Fitting a nanobody to a YchJ-like domain

A tryptophan sits on one of the helices of our target, a YchJ-like middle NTF2-like domain-containing protein from Flavobacteriaceae. Its broad ring offers a binder plenty of flat surface, and it has a glutamine and a glutamate for neighbors. Here we follow a nanobody against this site, comparing each mutant with the best design so far. Every structure and outcome is computed, and none comes from a lab experiment.

Target sequence: MECPCGSEHKLADCCMPFLQGSQYPTTAEALMRSRYTAYVVANAKYLIDTTHPRTRHLYSKKSILQWASENQWLRLEIESASALQIVFRAYFKDAKGQDHQHYENSTFEFLGEKLYYVSGTFEE

Starting nanobody: QVQLQESGGGLVQAGSSLRLACAATGSYFSILEMGWYRQAPGKQRGMVAIIRSDGSINYADSVKGRFTISRDNAKNTVYLQMNSLKPEDTATYYCHATIVRQYGFAVKIYDYWGQGTQVTVSS

The predicted pose of the binder on its target:
């Protein structure tokens, strides 16, 4: 099975080790790709656990599951990647079958040796 | 969109009780804080009781021991049990919530107010 993140690798060799906890992403791009894949498979625990503790309280497991399960995720495009910032588009189809894009500039931070998603700014 | 729906106000005699309810409805949200403010004519709107997502509660000094705030998380509803009502409790009571809304992979924080419900306590 191809990885949903669009890396052109198999899921088992791309995001799955991160989702299963056997490996940890060491770059913002890898973390972002794994978080996108977590939305595709509705893995809210991974999304909460990879959100920085200082912003984690803003993310609810219920809201994440609702977003993940109510939308059909089509593809991820990464437009730019730096050490601590990723700009991306996620393409999806809503419950009514209408096409949408989520454009976001995501910010990441280290806490110790581990990289976390902090927040994103987005266009509606 | 998120909306707050208040209920339970009315006209009562001093010494009576009332129970206010406020329900938050909508999609893709969670609640950081929810509670009640009141405004009497000629006064500023003031906090009455609030409950936060971690369960902590604050009351205005004027209502401690008489009012109790509680929460039903399954219904996204808070209740204000108002006992031993006094004429000084007469005001419009407004539900307030600090709400996190999810937009795709990100969130924003908003403050929402109900339309208000009148509580009138006659002597």
């Amino acid at each position: 099975m191809e990885c949903p993140c669009g890396s052109e690798h198999k899921l088992a060799d791309c995001c799955m080790p991160f989702l299963q906890g056997s490996q940890y992403p060491t770059t913002a791009e890898a973390l972002m790709r794994s978080r996108y894949t977590a939305y595709v498979v509705a893995n809210a625990k991974y999304l909460i656990d990879t959100t920085h503790p200082r912003t984690r309280h803003l993310y609810s497991k219920k809201s994440i599951l609702q977003w993940a399960s109510e939308n059909q995720w089509l593809r991820l495009e990464i437009e730019s990647a730096s050490a601590l910032q990723i700009v991306f588009r996620a393409y999806f189809k809503d419950a009514k079958g209408q096409d949408h894009q989520h454009y976001e500039n995501s910010t990441f931070e280290f806490l110790g040796e581990k990289l976390y998603y902090v927040s994103g700014t987005f266009e509606e | 969109q998120v909306q707050l729906q208040e209920s339970g106000g009315g006209l009562v005699q001093a010494g009576s009780s009332l129970r206010l309810a406020c329900a938050a409805t909508g999609s893709y949200f969670s609640i950081l804080e929810m509670g009640w403010y009141r405004q009497a004519p000629g006064k500023q709107r003031g906090m009455v009781a609030i409950i936060r997502s971690d369960g902590s509660i604050n009351y205005a000094d004027s209502v401690k021991g008489r009012f109790t705030i509680s929460r039903d998380n399954a219904k996204n509803t808070v209740y204000l049990q108002m006992n031993s009502l006094k004429p000084e409790d007469t005001a419009t009571y407004y539900c307030h919530a600090t709400i996190v809304r999810q937009y795709g992979f990100a969130v924003k924080i908003y403050d929402y107010w109900g339309q208000g419900t009148q509580v009138t306590v006659s002597s």

Residues are numbered straight along each chain, with no antibody numbering scheme. At the start, the binder's CDR1 loop lays Tyr28 against that tryptophan, the target's Trp67. From CDR3, Gln102 hydrogen bonds to the target's Tyr39, and Phe105 reaches into a pocket lined by the target's Tyr36, Tyr39, Trp73, Phe88, Ala90 and His102. Mutations always refer to the binder.

In the Ser27Arg/Lys108Arg mutant, the predicted interaction with the target is strengthened. Ser27 in CDR1 only grazes the target's Gln66, whereas the long, positive arginine forms a salt bridge with its Glu70. In CDR3, position 108 trades a salt bridge with the target's Glu124 for a hydrogen bond to the backbone of its Phe122. The binder's Tyr28 and Gln102 also gain hydrogen bonds. Both mutations are carried forward.

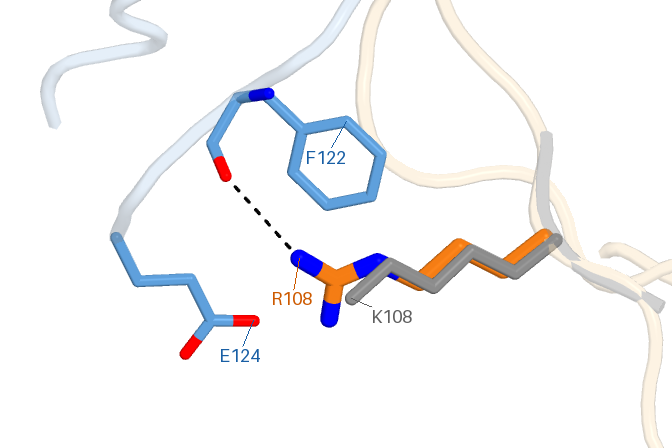
Lys108Arg near the target's Phe122 and Glu124, with the old side chain gray, the new one orange and target residues blue. Throughout, dashed lines are the polar contacts of just the one model drawn; the text goes by what most predictions agree on, which may be fewer bonds.

Arg27Ser likely disfavors complex formation. Restoring serine removes the salt bridge to the target's Glu70, and the hydrogen bonds just gained by the binder's Tyr28 and Gln102 go with it. Because Arg108 is still present, this mutant isolates a contribution from Arg27, which may anchor CDR1 to the target's helix. We keep the arginine.

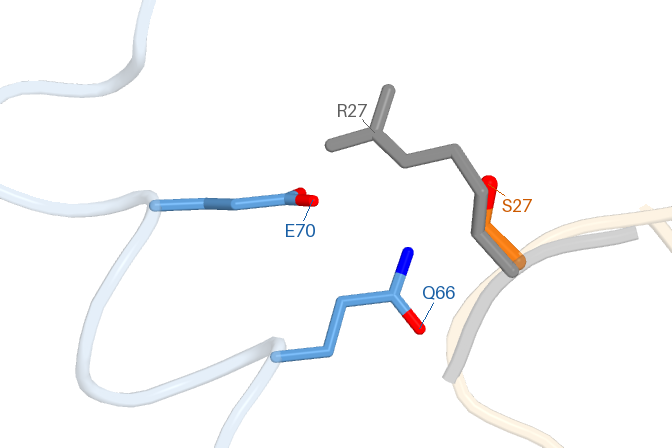
Arg27Ser beside the target's Gln66 and Glu70.

With Gly104Tyr/Arg108Tyr, the binder is predicted to bind far less tightly. Gly104 in CDR3 only brushes the target's Tyr39, Trp67 and His102, while Arg108 lies against its Phe122. With tyrosines at both positions the nanobody has no reliable placement, so contacts cannot tell us which mutation is responsible.

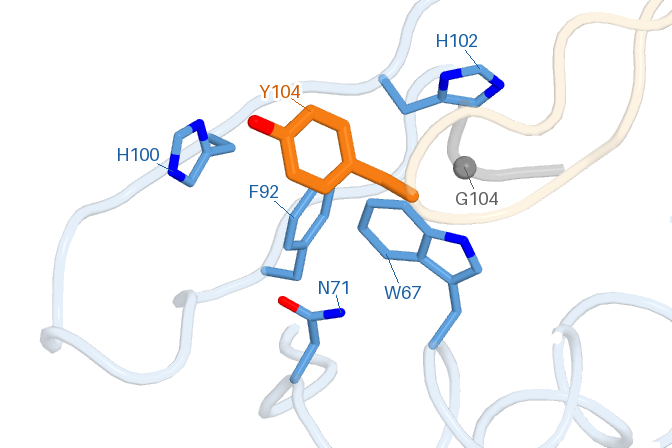
Gly104Tyr among the target's Trp67, Asn71, Phe92 and His102.

In the Phe29Ile/Phe105Thr mutant, the modelled interaction is greatly weakened. Ile29 in CDR1 makes a backbone hydrogen bond to the target's Ser63, which Phe29 hardly contacts. Thr105 hydrogen bonds to the target's Glu104, but of the pocket walls that surround the phenylalanine it rests only against Tyr39. An emptied hydrophobic pocket is the likelier cause, although the two mutations are not separated.

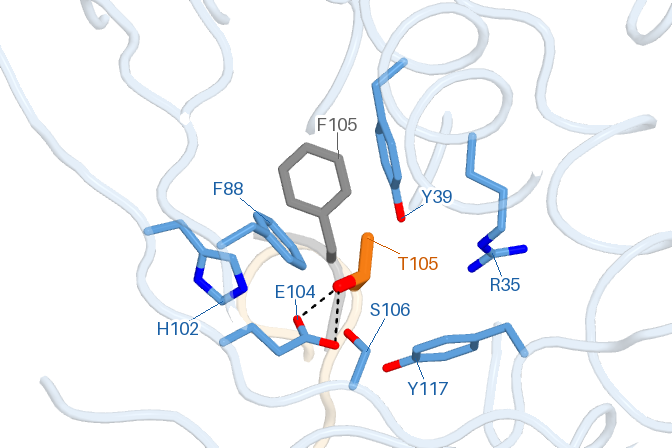
Phe105Thr with the target's Tyr39, Phe88, Glu104 and Tyr117.

Gly104Asp likely disfavors complex formation, and strongly. No dependable pose emerges. The glycine lies near the target's Tyr39, Trp67 and His102, so a plausible reading is that aspartate brings a negative charge into aromatic surroundings that compensate poorly for the water it must shed.

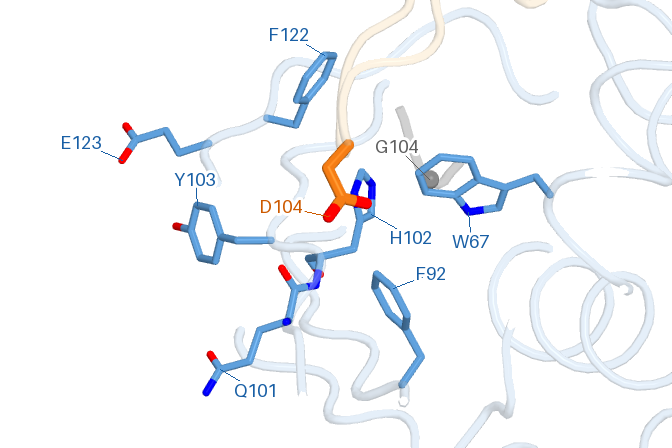
Gly104Asp laid onto the earlier design's pose, near the target's Trp67, Phe92 and His102.

With Arg27Asn/Gly104His, the binder appears to bind less tightly in the prediction. His104 finds contacts that glycine cannot, resting against the target's Trp67 and Phe92 and hydrogen bonding to its His102. Asn27, however, loses the bridge to the target's Glu70, and the binder's Tyr28 slips off Trp67. Losing Arg27 has already proved costly, so the histidine may not be at fault.

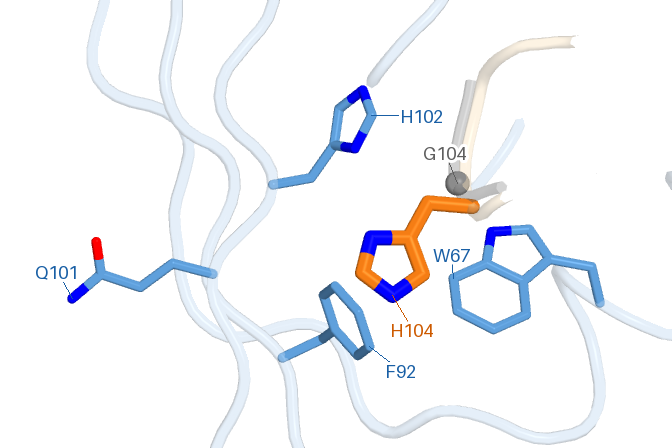
Gly104His with the target's Trp67, Phe92 and His102.

In the Tyr28Leu/Ala106Leu mutant, the computed interaction is much weaker. Leu28 keeps none of the tyrosine's hold on the target's Gln66, Trp67 and Glu70. In CDR3, Ala106 sits against the target's Gly120 and Phe122, but the larger leucine meets its Tyr39, Tyr59 and Tyr117 instead. The whole pose shifts and Arg27 loses its salt bridge, which either mutation could have set off.

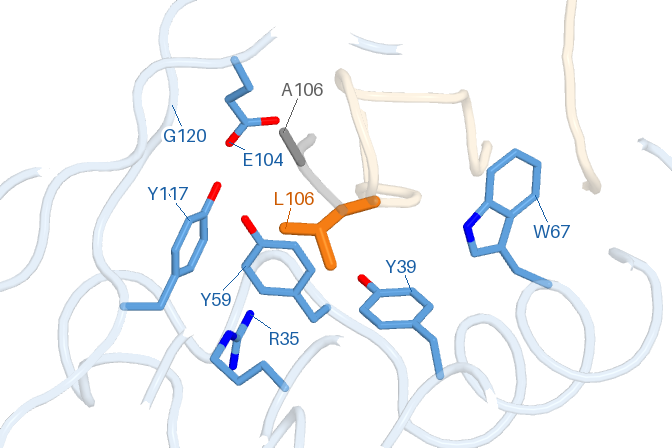
Ala106Leu near the target's Tyr39, Tyr59, Tyr117 and Gly120.

Phe105Trp likely works against complex formation. The tryptophan still meets the target's Met32, Tyr36, Tyr39 and Phe88, and adds Arg35 and Glu104, but it loses Trp73, Ala90, His102 and the backbone hydrogen bond to Tyr117. The larger ring apparently cannot sit as phenylalanine does, suggesting that shape matters here as well as hydrophobicity.

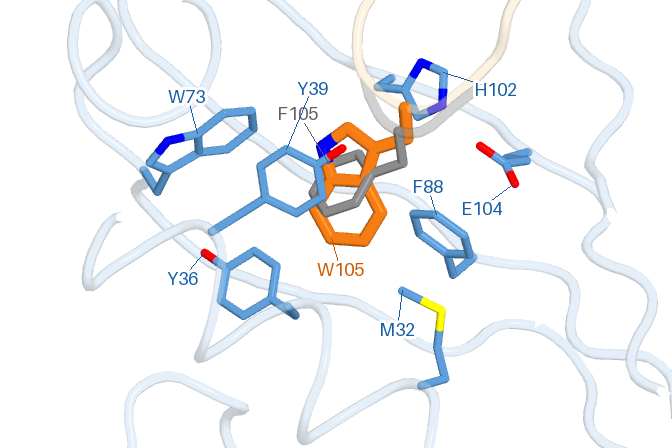
Phe105Trp among the target's Met32, Tyr36, Tyr39, Trp73 and Phe88.

With Phe29Val/Leu32Met, the binder is expected to bind much less tightly. In CDR1, Phe29 only skims the target's Ser63 and Leu32 leans on its Leu58, yet the mutant has no trustworthy pose. Such modest contacts do not explain so large a loss. These residues may help shape the loop itself.

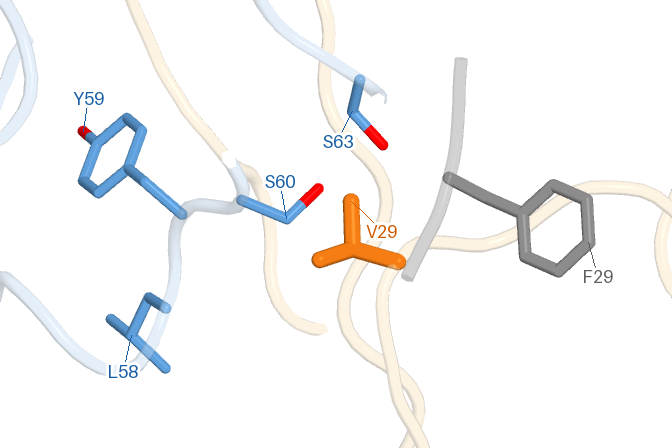
Phe29Val near the target's Leu58, Tyr59, Ser60 and Ser63.

In the Tyr28Asp/Arg108Thr mutant, the predicted interaction is sharply weakened. Again the nanobody cannot be placed with confidence. Aspartate removes the ring that covers the target's Trp67 and would put a negative charge near its Glu70, while threonine has far less reach than the arginine that meets its Phe122. Either could matter.

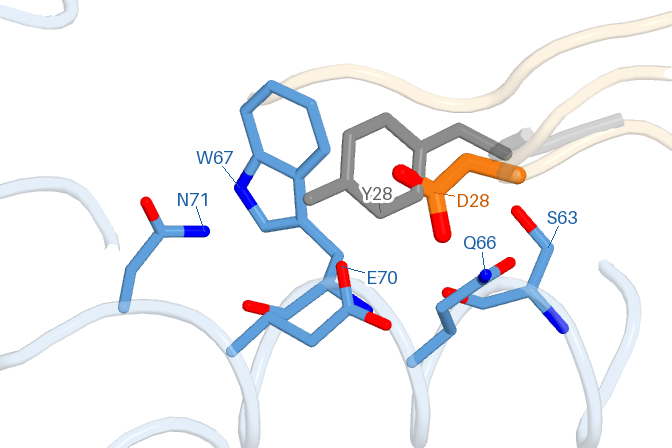
Tyr28Asp laid onto the earlier design's pose, by the target's Gln66, Trp67 and Glu70.

Ser53Glu/Gly104Phe likely favors complex formation. Position 53 in CDR2 goes from no lasting contact to a light touch on the target's His57. Phe104 now occupies the pocket first held by the binder's Phe105, meeting the target's Tyr36, Tyr39, Trp73, Phe88, Ala90 and His102, with a backbone hydrogen bond to Tyr39. The binder's Gln102 gives up its contacts with the target's Ile64. The new packing is the more obvious explanation, but neither mutation is tested alone, and both are carried forward.

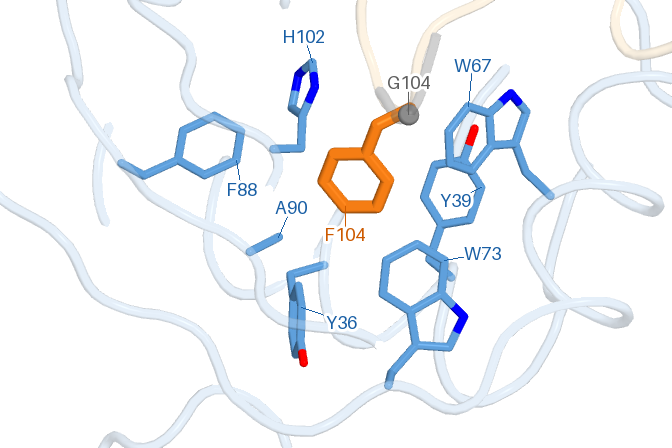
Gly104Phe among the target's Tyr36, Tyr39, Trp73, Phe88, Ala90 and His102.

With Leu32Phe, the binder is predicted to bind far less tightly. Leucine rests on the target's Leu58, but phenylalanine makes no stable contact. The binder's Arg27 also loses the target's Glu70, and Tyr28 lets go of its Gln66. That spread suggests the ring disturbs how CDR1 is presented.

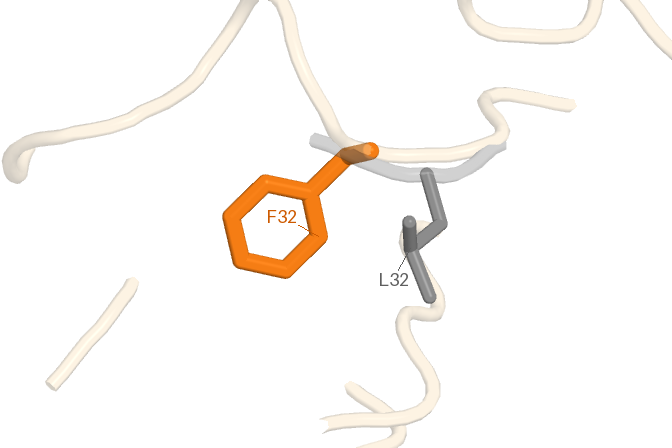
Leu32Phe, with the old binder laid onto the new pose and no target residue close enough to draw.

In the Phe104Met/Ala106Phe mutant, the modelled interaction is weakened. Flexible Met104 keeps most of the pocket, losing the target's Phe88 and adding its Trp67. Phe106 spreads beyond the alanine's contacts onto the target's His102, Glu104 and Thr121. Meanwhile the binder's Tyr103 loses the target's Glu124, and Phe105 leaves its Tyr117. Bulk at 106 may displace its neighbors, though the methionine could share the blame.

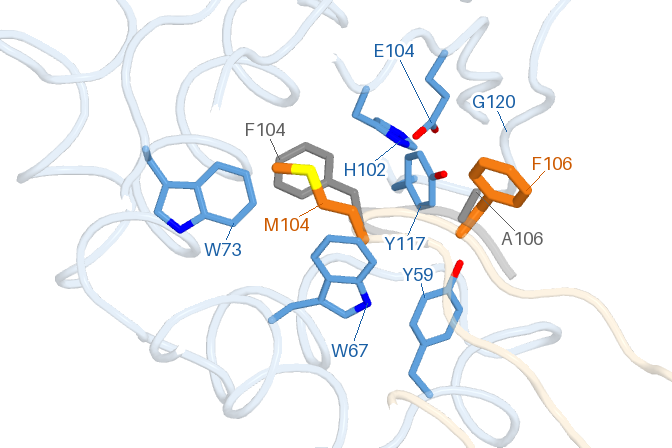
Phe104Met/Ala106Phe with the target's Trp67, Trp73, His102, Glu104 and Gly120.

Arg27Leu/Tyr28Ala likely disfavors complex formation. Leucine cannot form a salt bridge with the target's Glu70. Alanine keeps the backbone hydrogen bond to the target's Gln66, which needs no particular side chain, but loses the tyrosine's packing on Trp67 and its hydrogen bond to Glu70. CDR1 is left with little grip on this helix.

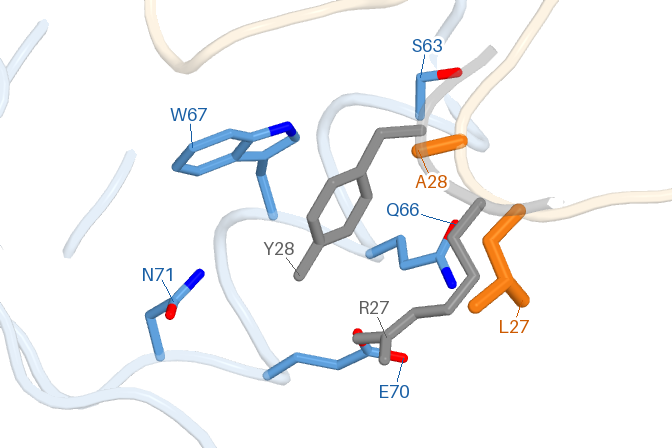
Arg27Leu/Tyr28Ala facing the target's Gln66, Trp67 and Glu70.

With Tyr28Trp/Phe104Trp, the binder appears to bind much less tightly in the prediction. Both positions already fit rings against the target, Tyr28 on its helix and Phe104 in its pocket, and enlarging them leaves no credible pose. Crowding is a reasonable guess, but we cannot say at which site.

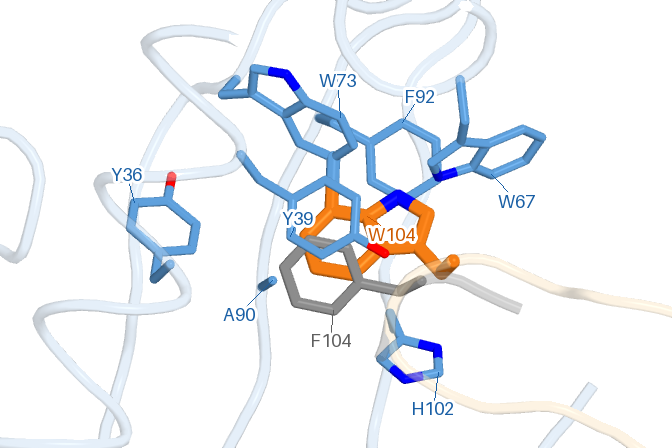
Phe104Trp among the target's Tyr36, Tyr39, Trp67, Trp73 and His102.

In the Phe104Val mutant, the predicted interaction is roughly preserved. Valine keeps the backbone hydrogen bond to the target's Tyr39 and touches its Trp67, Trp73 and His102, while giving up Tyr36, Phe88 and Ala90. The binder's Gln102 regains the target's Ile64, which may compensate. A smaller hydrophobic side chain evidently serves here too, but with no clear gain, Phe104 stays.

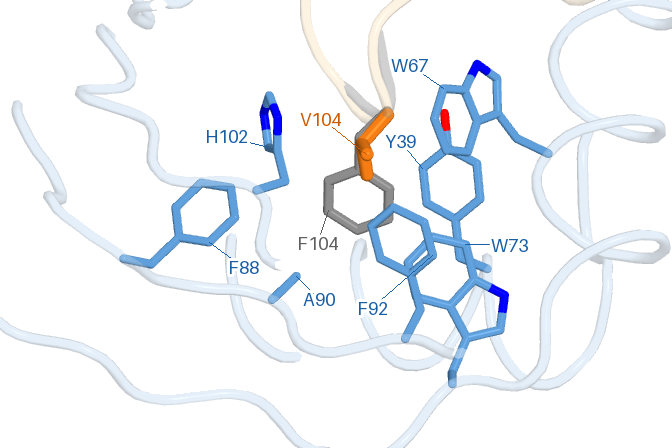
Phe104Val with the target's Tyr39, Trp67, Trp73 and His102.

Tyr110Arg likely favors complex formation. This CDR3 tyrosine hydrogen bonds to the target's Glu124, and arginine turns that contact into a salt bridge, pairing a positive charge with the acidic end of the target chain. The binder's Gln102 also recovers its contacts with the target's Ser63 and Ile64. As a lone mutation, Arg110 earns the credit, and it is carried forward.

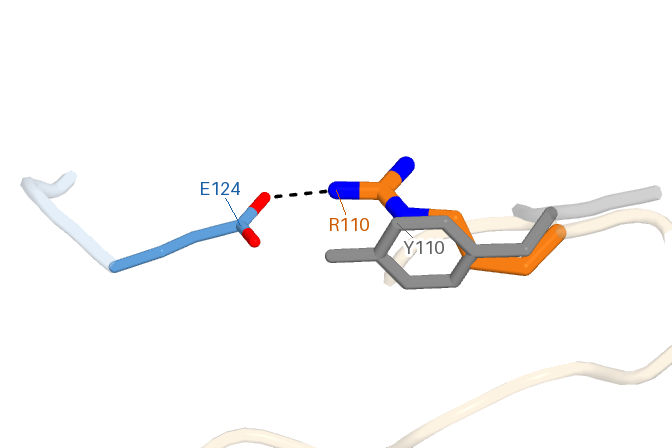
Tyr110Arg beside the target's Glu124.

With Phe29Ile/Ser30Trp, the binder is expected to bind less tightly. Ile29 only grazes the target's Ser63. Trp30 lies across the target's Leu58, Tyr59 and Ser60, where serine makes little contact, but the binder's Tyr28 loses its backbone hydrogen bond to the target's Gln66. The added surface may come at the expense of CDR1's fit, and neither mutation is kept.

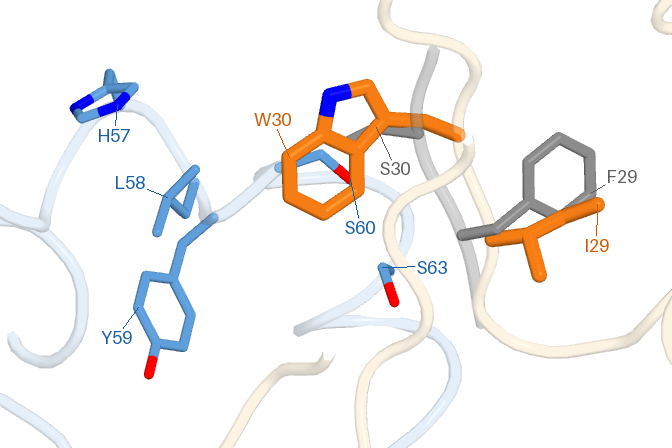
Phe29Ile/Ser30Trp near the target's Leu58, Tyr59, Ser60 and Ser63.

The best design overall carries Ser27Arg/Ser53Glu/Gly104Phe/Lys108Arg/Tyr110Arg. It is predicted to bind far better than the starting nanobody, with a confidently modelled interface.

Final nanobody: QVQLQESGGGLVQAGSSLRLACAATGRYFSILEMGWYRQAPGKQRGMVAIIREDGSINYADSVKGRFTISRDNAKNTVYLQMNSLKPEDTATYYCHATIVRQYFFAVRIRDYWGQGTQVTVSS

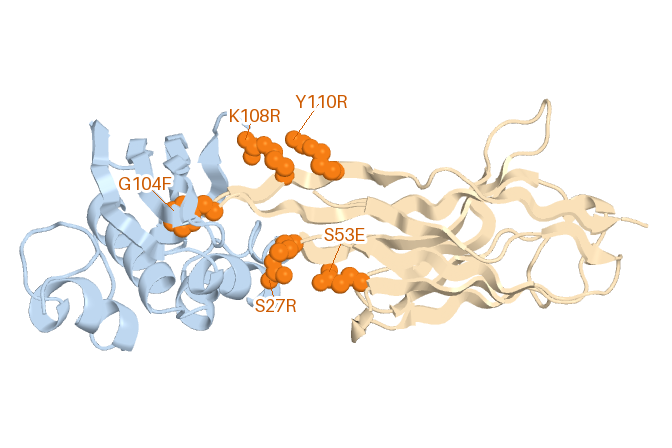
The final complex, with the target pale blue, the binder pale orange and side chains that differ from the start as orange spheres.

The predictions favor a hydrophobic center on CDR3. Binder Phe104 fills the pocket around the target's Tyr39, Trp73 and Phe88, where valine does about as well, and Phe105 settles alongside against the target's Met32, Arg35, Tyr36 and Tyr117. Binder Gln102 supplies hydrogen bonds to the target's Tyr39, Ser63 and Ile64, while Val100, Val107 and Ile109 cover its Leu58, though these positions were never varied.

At the edges, the predictions favor positive side chains facing the target's glutamates: Arg27 for Glu70, and Arg110 for Glu124, which Arg108 also reaches in the final design. They also favor keeping the binder's Tyr28 against the target's Gln66 and Trp67.

The clearest things to avoid in the binder are aspartate at 104, tryptophan at 105, phenylalanine at 32 and the loss of Arg27. Replacing Tyr28 or Phe29, shrinking Phe105 and enlarging Ala106 also fare poorly, but only ever appear alongside other mutations, so those warnings are less certain.